# Mutations in an antibody Fv directed at amidotransferase subunit B

The antibody covers a patch of helix and adjoining loop on aspartyl/glutamyl-tRNA(Asn/Gln) amidotransferase subunit B, where basic side chains lie beside nonpolar ones. The target sequence comes from ecological metagenomes and may represent a single domain. All structures and binding effects are predictions drawn from modelled interfaces, and none is measured.

Target: MWSTGKDAEAIVKEKGMVQISDASEITGIIDKVIADNPQSVADFKAGKEKAIGFLVGQIMKQTKGRANPEMVNKLLRERL

Starting Fv: VH: EVQLVQSGAEVKKPGASVKVSCKASGYTFTWYILYWVRQAPGQGLEWIGEILAGDGDTNFNEKFKSRATLTVDTSTSTAYLELSSLRSEDTAVYYCARLNEDDYWGQGTLVTVSS VL: DIQMTQSPSSLSASVGDRVTITCKASQNVFSYVAWFQQKPGKAPKGLIRSASSLQSGVPSRFSGSGSGTDFTLTISSLQPEDFATYYCQQDGSDPFTFGQGTKVEIK

Folding the sequences together gives this model.
Amino acid sequence: MWSTGKDAEAIVKEKGMVQISDASEITGIIDKVIADNPQSVADFKAGKEKAIGFLVGQIMKQTKGRANPEMVNKLLRERL
Amino acid sequence: EVQLVQSGAEVKKPGASVKVSCKASGYTFTWYILYWVRQAPGQGLEWIGEILAGDGDTNFNEKFKSRATLTVDTSTSTAYLELSSLRSEDTAVYYCARLNEDDYWGQGTLVTVSS
Amino acid sequence: DIQMTQSPSSLSASVGDRVTITCKASQNVFSYVAWFQQKPGKAPKGLIRSASSLQSGVPSRFSGSGSGTDFTLTISSLQPEDFATYYCQQDGSDPFTFGQGTKVEIK
Repeated sequence: MWSTGKDAEAIVKEKGMVQISDASEITGIIDKVIADNPQSVADFKAGKEKAIGFLVGQIMKQTKGRANPEMVNKLLRERL
Repeated sequence: EVQLVQSGAEVKKPGASVKVSCKASGYTFTWYILYWVRQAPGQGLEWIGEILAGDGDTNFNEKFKSRATLTVDTSTSTAYLELSSLRSEDTAVYYCARLNEDDYWGQGTLVTVSS
Repeated sequence: DIQMTQSPSSLSASVGDRVTITCKASQNVFSYVAWFQQKPGKAPKGLIRSASSLQSGVPSRFSGSGSGTDFTLTISSLQPEDFATYYCQQDGSDPFTFGQGTKVEIK
């Protein structure tokens, strides 16, 4: 069990059986990952492109692999 | 296209270790979780564990945790399963898989453990 | 561990038959059930994810339903290429667990 998956597991349980593929359903998880990883966010804003991959990975962990990482990458770039 | 290509069959003695490779192509390797599943002859499927390719974090079925090691080499887009202290009941086909909205499976690697 | 129990263990059917396979989880798994098809000597092939979402390239004769503990895979009109073993899997709780399989054979 992923140690960071508790919050994502709780969100999935609250949403019931909804598949995590809709951008609106995953935005809360994305905002939390942004808030919890200020160094990676700062690195990305400073031009360190690899930092986005770390953030995508954190969202994948929190969604227990259910999120679409291409969509996650797009949403991260829109919000950063 | 997404592909997962595994290393060839292995024959081992009890007590030995085996290392199975899984080379990924056709997608951004570091963004996905890879799963390892095995199937004993004539039996069903059993989850071993998983690894997030981007940071190497792992999660294991407790049954295997003391004997299994999952690693990745991001420069070659390759994942590895190492299983130690092999026993005859470890004889199985071992699969890697990317299980997301669409599922992709490696072709399987037969590991035979016999004296 | 969450036990996944499939019914039946095997069945015989003819081309064109409607086939129904059920899977019961020992605990609530919400909608986190996948269905796989496996032919002898081949890797499993994903059919359904999240109880009812059909995977790309899977024929529309396959459908899934259910939530909580009771799940169903349906093949509306069995084709010759559908003779295989089918597995359900829950991925809502670690460890991920599979049903024991249902072998669909030609009558």

Antibody residues are marked HC (heavy chain) or LC (light chain) and numbered sequentially along each chain; unmarked residues belong to the target. Initially, HC Trp31 lies against Val56, Pro69, Glu70 and Asn73, with HC Tyr32 also on Pro69. HC Leu52, HC Asp55 and HC Asp57 gather around Lys61. HC Asn100 hydrogen-bonds to the backbone of Gly65 and Ala67, while LC Tyr32 and LC Asp91 hold Arg66. Each variant is built on and compared with the best design so far, called the template.

1. After HC Asp57→Pro, the predicted affinity is lower. In the template, this CDR-H2 aspartate rests against Lys61 and forms a salt bridge with it. Proline removes the charge and restricts the backbone, either of which could matter, but the variant cannot be placed reliably on the target. The aspartate stays.

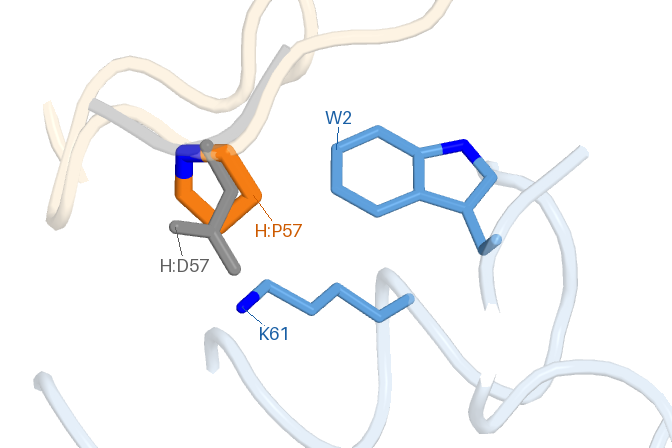
HC Asp57→Pro is overlaid on the template pose near Trp2 and Lys61, with the old side chain gray, the new one orange and target residues blue. Dashes in these pictures mark polar contacts in a single prediction; the discussion ignores those that don't recur across predictions.

2. Relative to the template, HC Asp55→Tyr weakens the modelled association and is dropped. This aspartate supplies the other CDR-H2 salt bridge to Lys61, which a neutral ring cannot replace. The new pose is uncertain, but the result suggests that the neighbouring carboxylate alone is insufficient.

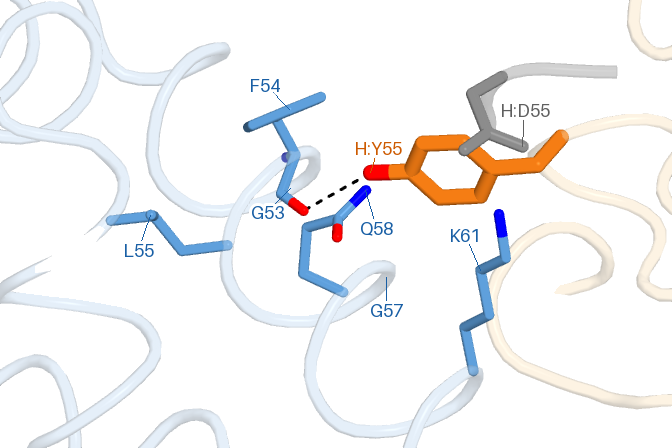
HC Asp55→Tyr is shown with target residues including Phe54, Gly57, Gln58 and Lys61.

3. Incorporating LC Ser53→Thr is expected to leave affinity about the same. Neither small hydroxyl side chain makes a lasting target contact from CDR-L2. Elsewhere, HC Glu101 gains packing against Gln19 without evident benefit, and the template is unchanged.

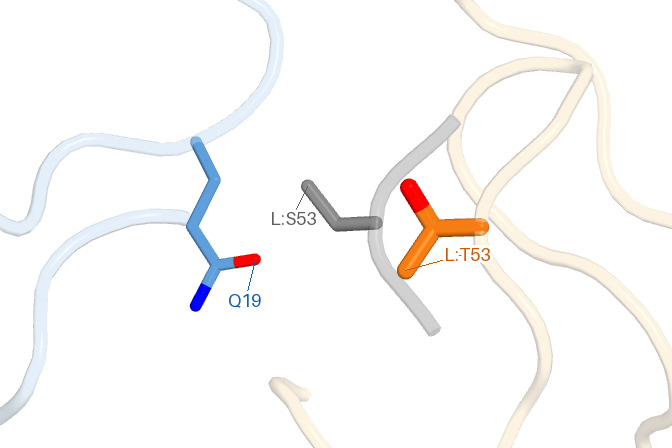
LC Ser53→Thr is shown with target Gln19.

4. After HC Tyr32→Gly and LC Tyr32→Lys, the computed affinity is lower, so both tyrosines stay. Their rings normally cover Pro69 and Arg66, respectively. Glycine offers no side chain for packing, and lysine could repel the arginine. No dependable pose emerges, however, and the two effects cannot be separated.

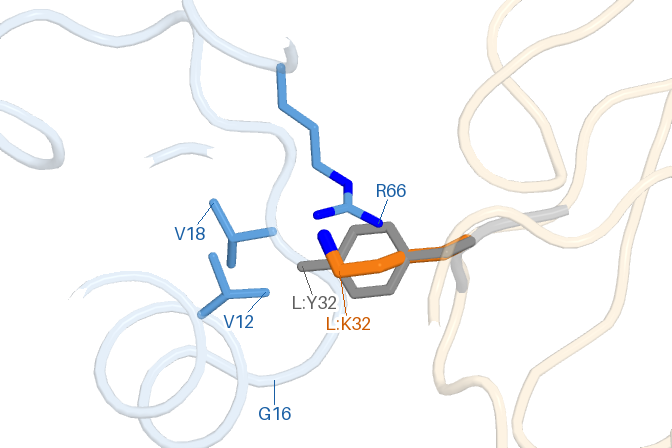
LC Tyr32→Lys is overlaid on the template pose near Val12, Gly16, Val18 and Arg66.

5. Relative to the template, LC Ser31→Lys strengthens the predicted association and is carried forward. Lysine adds reach and positive charge to CDR-L1, but neither residue holds a steady target contact in this comparison, so the contacts leave the gain unexplained.

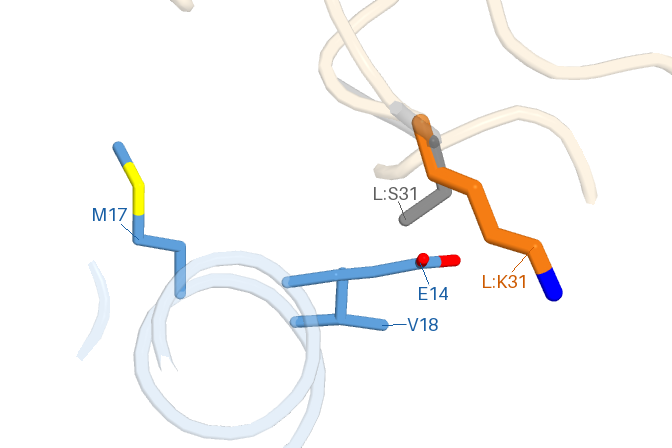
LC Ser31→Lys is shown with target Glu14, Met17 and Val18.

6. Incorporating HC Ile33→Phe is predicted to boost affinity. The CDR-H1 isoleucine only grazes Met60 and Gly65, whereas phenylalanine settles against Met60, Lys61 and Gly65 as the pose shifts. The broader ring probably covers nonpolar surface on the methionine and the lysine stem more fully. This variant becomes the template.

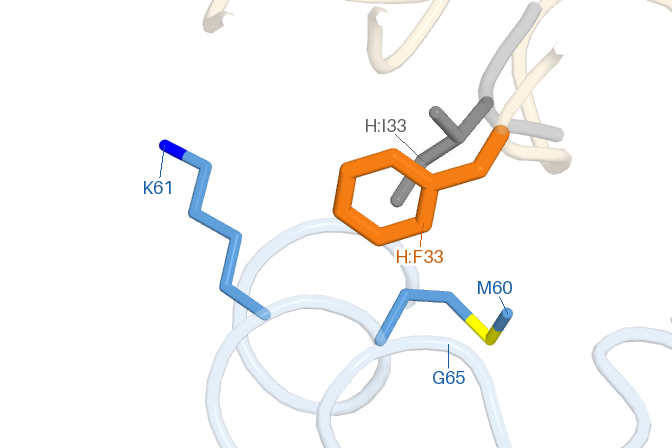
HC Ile33→Phe is shown with target Met60, Lys61 and Gly65.

7. After HC Leu99→Tyr, the modelled affinity is lower. Tyrosine turns a marginal CDR-H3 contact with Gly65 into definite packing, which does not account for the loss. The larger, more polar side chain may fit poorly at the base of the loop. Leucine is retained.

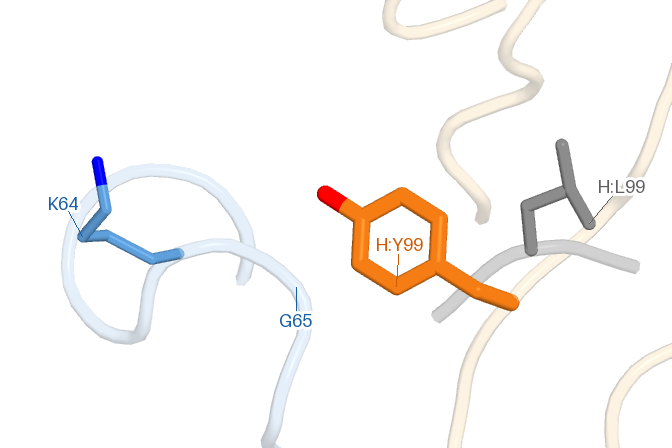
HC Leu99→Tyr is shown with target Lys64 and Gly65.

8. Relative to the template, HC Leu52→Phe weakens the computed association and is discarded. The ring keeps the CDR-H2 contacts with Gly57 and Lys61 and adds Met60, but the pose moves. HC Trp31 gains a hydrogen bond to the Gly53 backbone while leaving Glu70 and Asn73, HC Phe33 trades Met60 for Lys64, and HC Asp55 gains packing against Lys61. The new ring appears to displace its neighbours from more favorable positions.

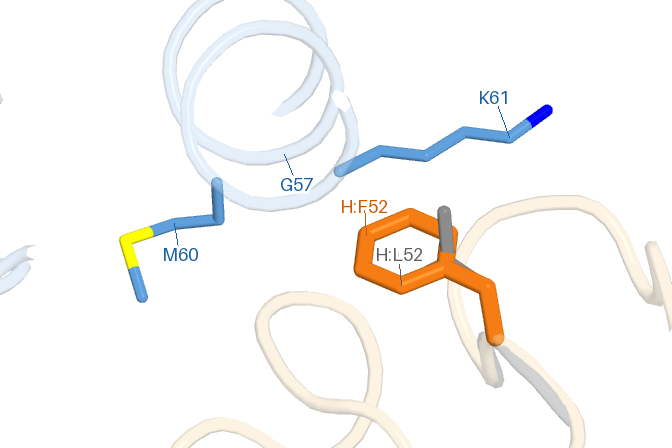
HC Leu52→Phe is shown with Gly57, Met60 and Lys61, with the template overlaid on the new pose.

9. Incorporating LC Gly92→Asn and LC Phe96→Trp is expected to raise affinity, and both CDR-L3 mutations enter the template. The glycine's backbone hydrogen bond to Arg66 gives way to glancing asparagine contacts with Lys64 and Arg66. Neither aromatic residue engages the target consistently. These contacts do not explain the improvement, and neither mutation can be credited alone.

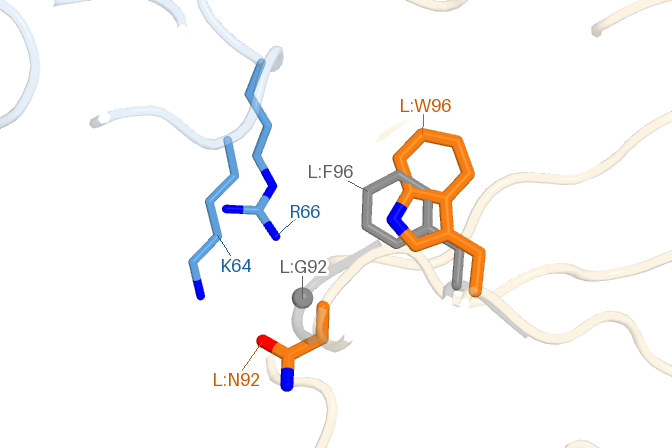
LC Gly92→Asn and LC Phe96→Trp are shown with target Lys64 and Arg66.

10. After HC Thr28→Val and HC Phe33→His, the predicted affinity is much lower, and the pair is rejected. Valine loses the threonine's faint contact with Glu70. Histidine keeps Met60 but loses Lys61 and Gly65. A smaller, more polar ring is a plausible cause given variant 6, although the two CDR-H1 mutations are not tested separately.

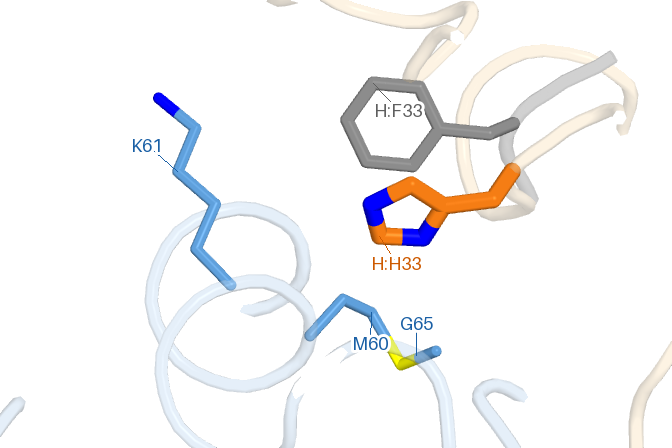
HC Phe33→His is shown with target Met60, Lys61 and Gly65.

11. Relative to the template, HC Asp55→Gly greatly weakens the modelled association and is not kept. Glycine removes the carboxylate that pairs with Lys61 and may loosen the loop; the resulting pose is unresolved. Since both bulky and minimal replacements do worse here, the lost charge is the likeliest shared cause.

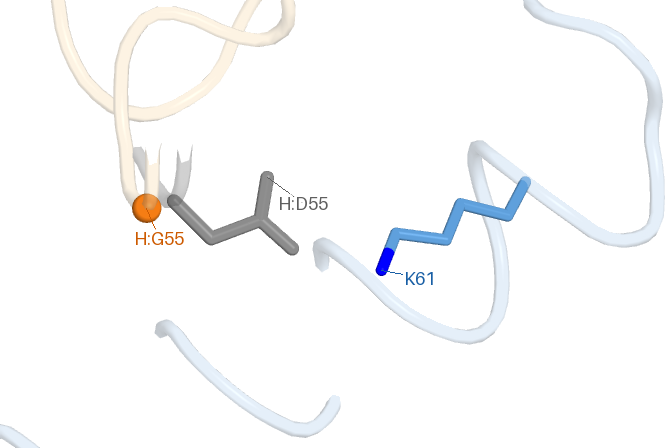
HC Asp55→Gly is overlaid on the template pose beside Lys61.

12. Incorporating HC Tyr32→Arg and LC Tyr32→Arg is predicted to reduce affinity sharply. HC Arg32 stays on Pro69 and adds a salt bridge to Glu70. LC Arg32 hydrogen-bonds to the Met17 backbone and still lies against Arg66, bringing like charges together. The pose shifts, HC Asn100 loses its bond to Ala67, and LC Lys31 loses a salt bridge to Asp22 present in the current template. Repulsion and displacement may outweigh the new bonds, and neither mutation is kept.

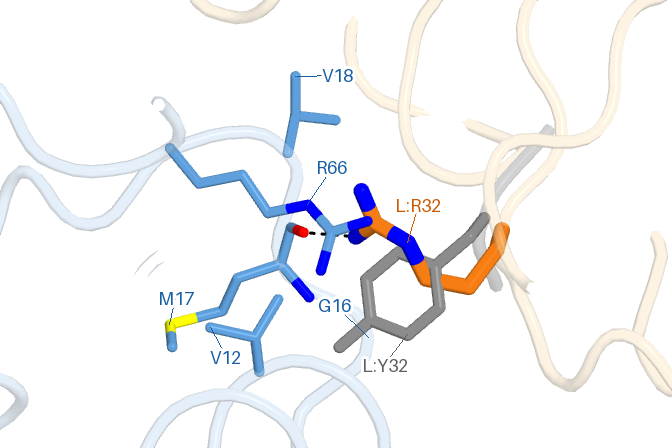
LC Tyr32→Arg is shown with target residues including Met17 and Arg66, with the template overlaid on the new pose.

13. After LC Asp94→Asn, the computed affinity is higher, and the variant becomes the template. The mutation removes a negative charge from CDR-L3 with little change in shape. Neither residue has a persistent target contact, so any effect through electrostatics or loop conformation is conjecture.

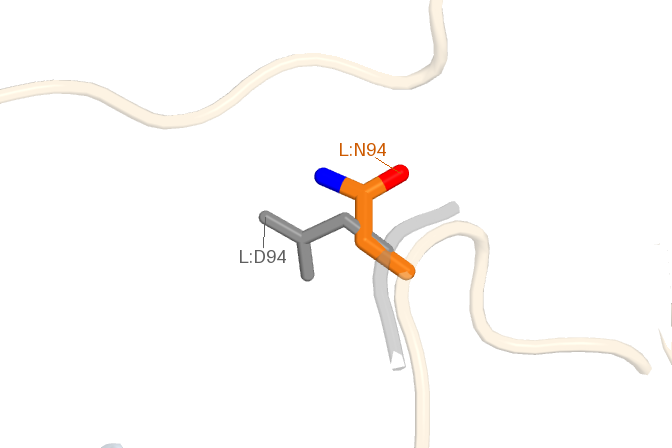
LC Asp94→Asn is shown with no target residue near enough to draw.

14. Relative to the template, HC Tyr32→Phe with HC Leu99→Asn greatly weakens the predicted association. Phenylalanine preserves the packing on Pro69, asparagine loses the leucine's slight touch on Gly65, and the pose moves. Such small contact changes hardly explain the loss; the hydroxyl, the leucine or both may support the binding loops. The template stands.

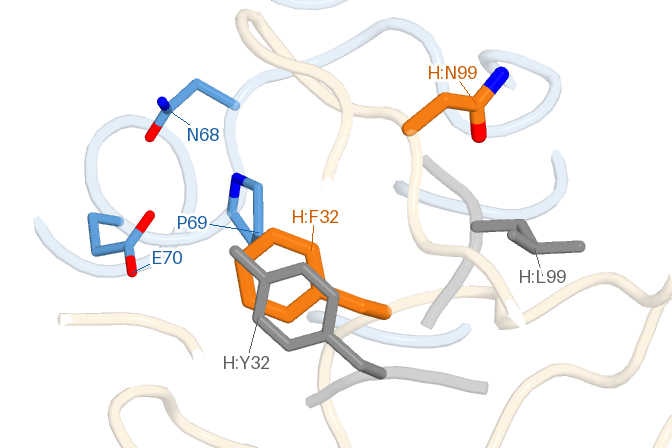
HC Tyr32→Phe and HC Leu99→Asn are shown with target Asn68, Pro69 and Glu70.

15. Incorporating HC Leu52→Phe into the updated template is expected to reduce affinity, so leucine stays. The rearrangement of variant 8 recurs: the new ring reaches Met60, HC Phe33 moves from Met60 to Lys64, and HC Trp31 leaves Glu70 and Asn73. The intervening LC mutations evidently do not offset this.

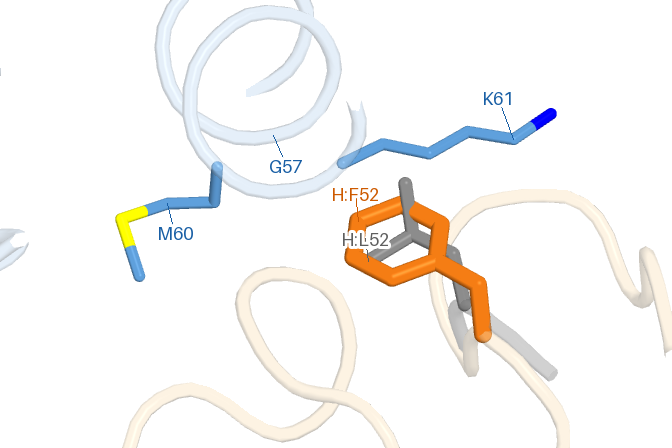
HC Leu52→Phe is shown with Gly57, Met60 and Lys61, with the updated template overlaid on the new pose.

The best design is variant 13, which carries HC Ile33→Phe, LC Ser31→Lys, LC Gly92→Asn, LC Asp94→Asn and LC Phe96→Trp. Its predicted binding is far better than that of the starting Fv, and its interface is modelled with confidence.

Final Fv: VH: EVQLVQSGAEVKKPGASVKVSCKASGYTFTWYFLYWVRQAPGQGLEWIGEILAGDGDTNFNEKFKSRATLTVDTSTSTAYLELSSLRSEDTAVYYCARLNEDDYWGQGTLVTVSS VL: DIQMTQSPSSLSASVGDRVTITCKASQNVFKYVAWFQQKPGKAPKGLIRSASSLQSGVPSRFSGSGSGTDFTLTISSLQPEDFATYYCQQDNSNPWTFGQGTKVEIK

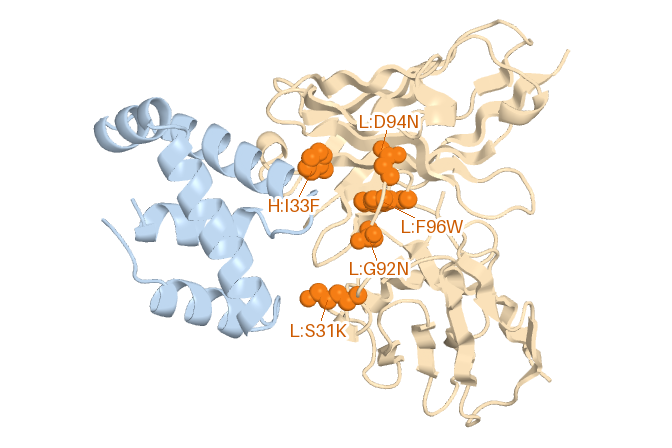
The final complex is shown with the target pale blue, the antibody pale orange and the mutated side chains as orange spheres.

Against this target, the predictions favor aspartates at HC 55 and HC 57 to pair with Lys61, flanked by phenylalanine at HC 33 and the more compact leucine at HC 52. The favored interface keeps aromatic packing from HC Trp31 and HC Tyr32 around Pro69, and from LC Tyr32 on Arg66. Polar groups complete it: HC Asn100 bonds to the target loop backbone, HC Glu101 to Asn68, the LC Asp91 backbone to Arg66, and LC Lys31 to Asp22. In CDR-L3, the models prefer neutral LC Asn94 and the combination of LC Asn92 with LC Trp96, for reasons that remain unclear.

The predictions argue against removing either CDR-H2 aspartate or placing aromatic rings at HC 52 or HC 99. Less certainly, because the evidence comes from paired mutations, they also disfavor histidine at HC 33, asparagine at HC 99, replacement of HC Tyr32, and a positive charge at LC 32 beside Arg66.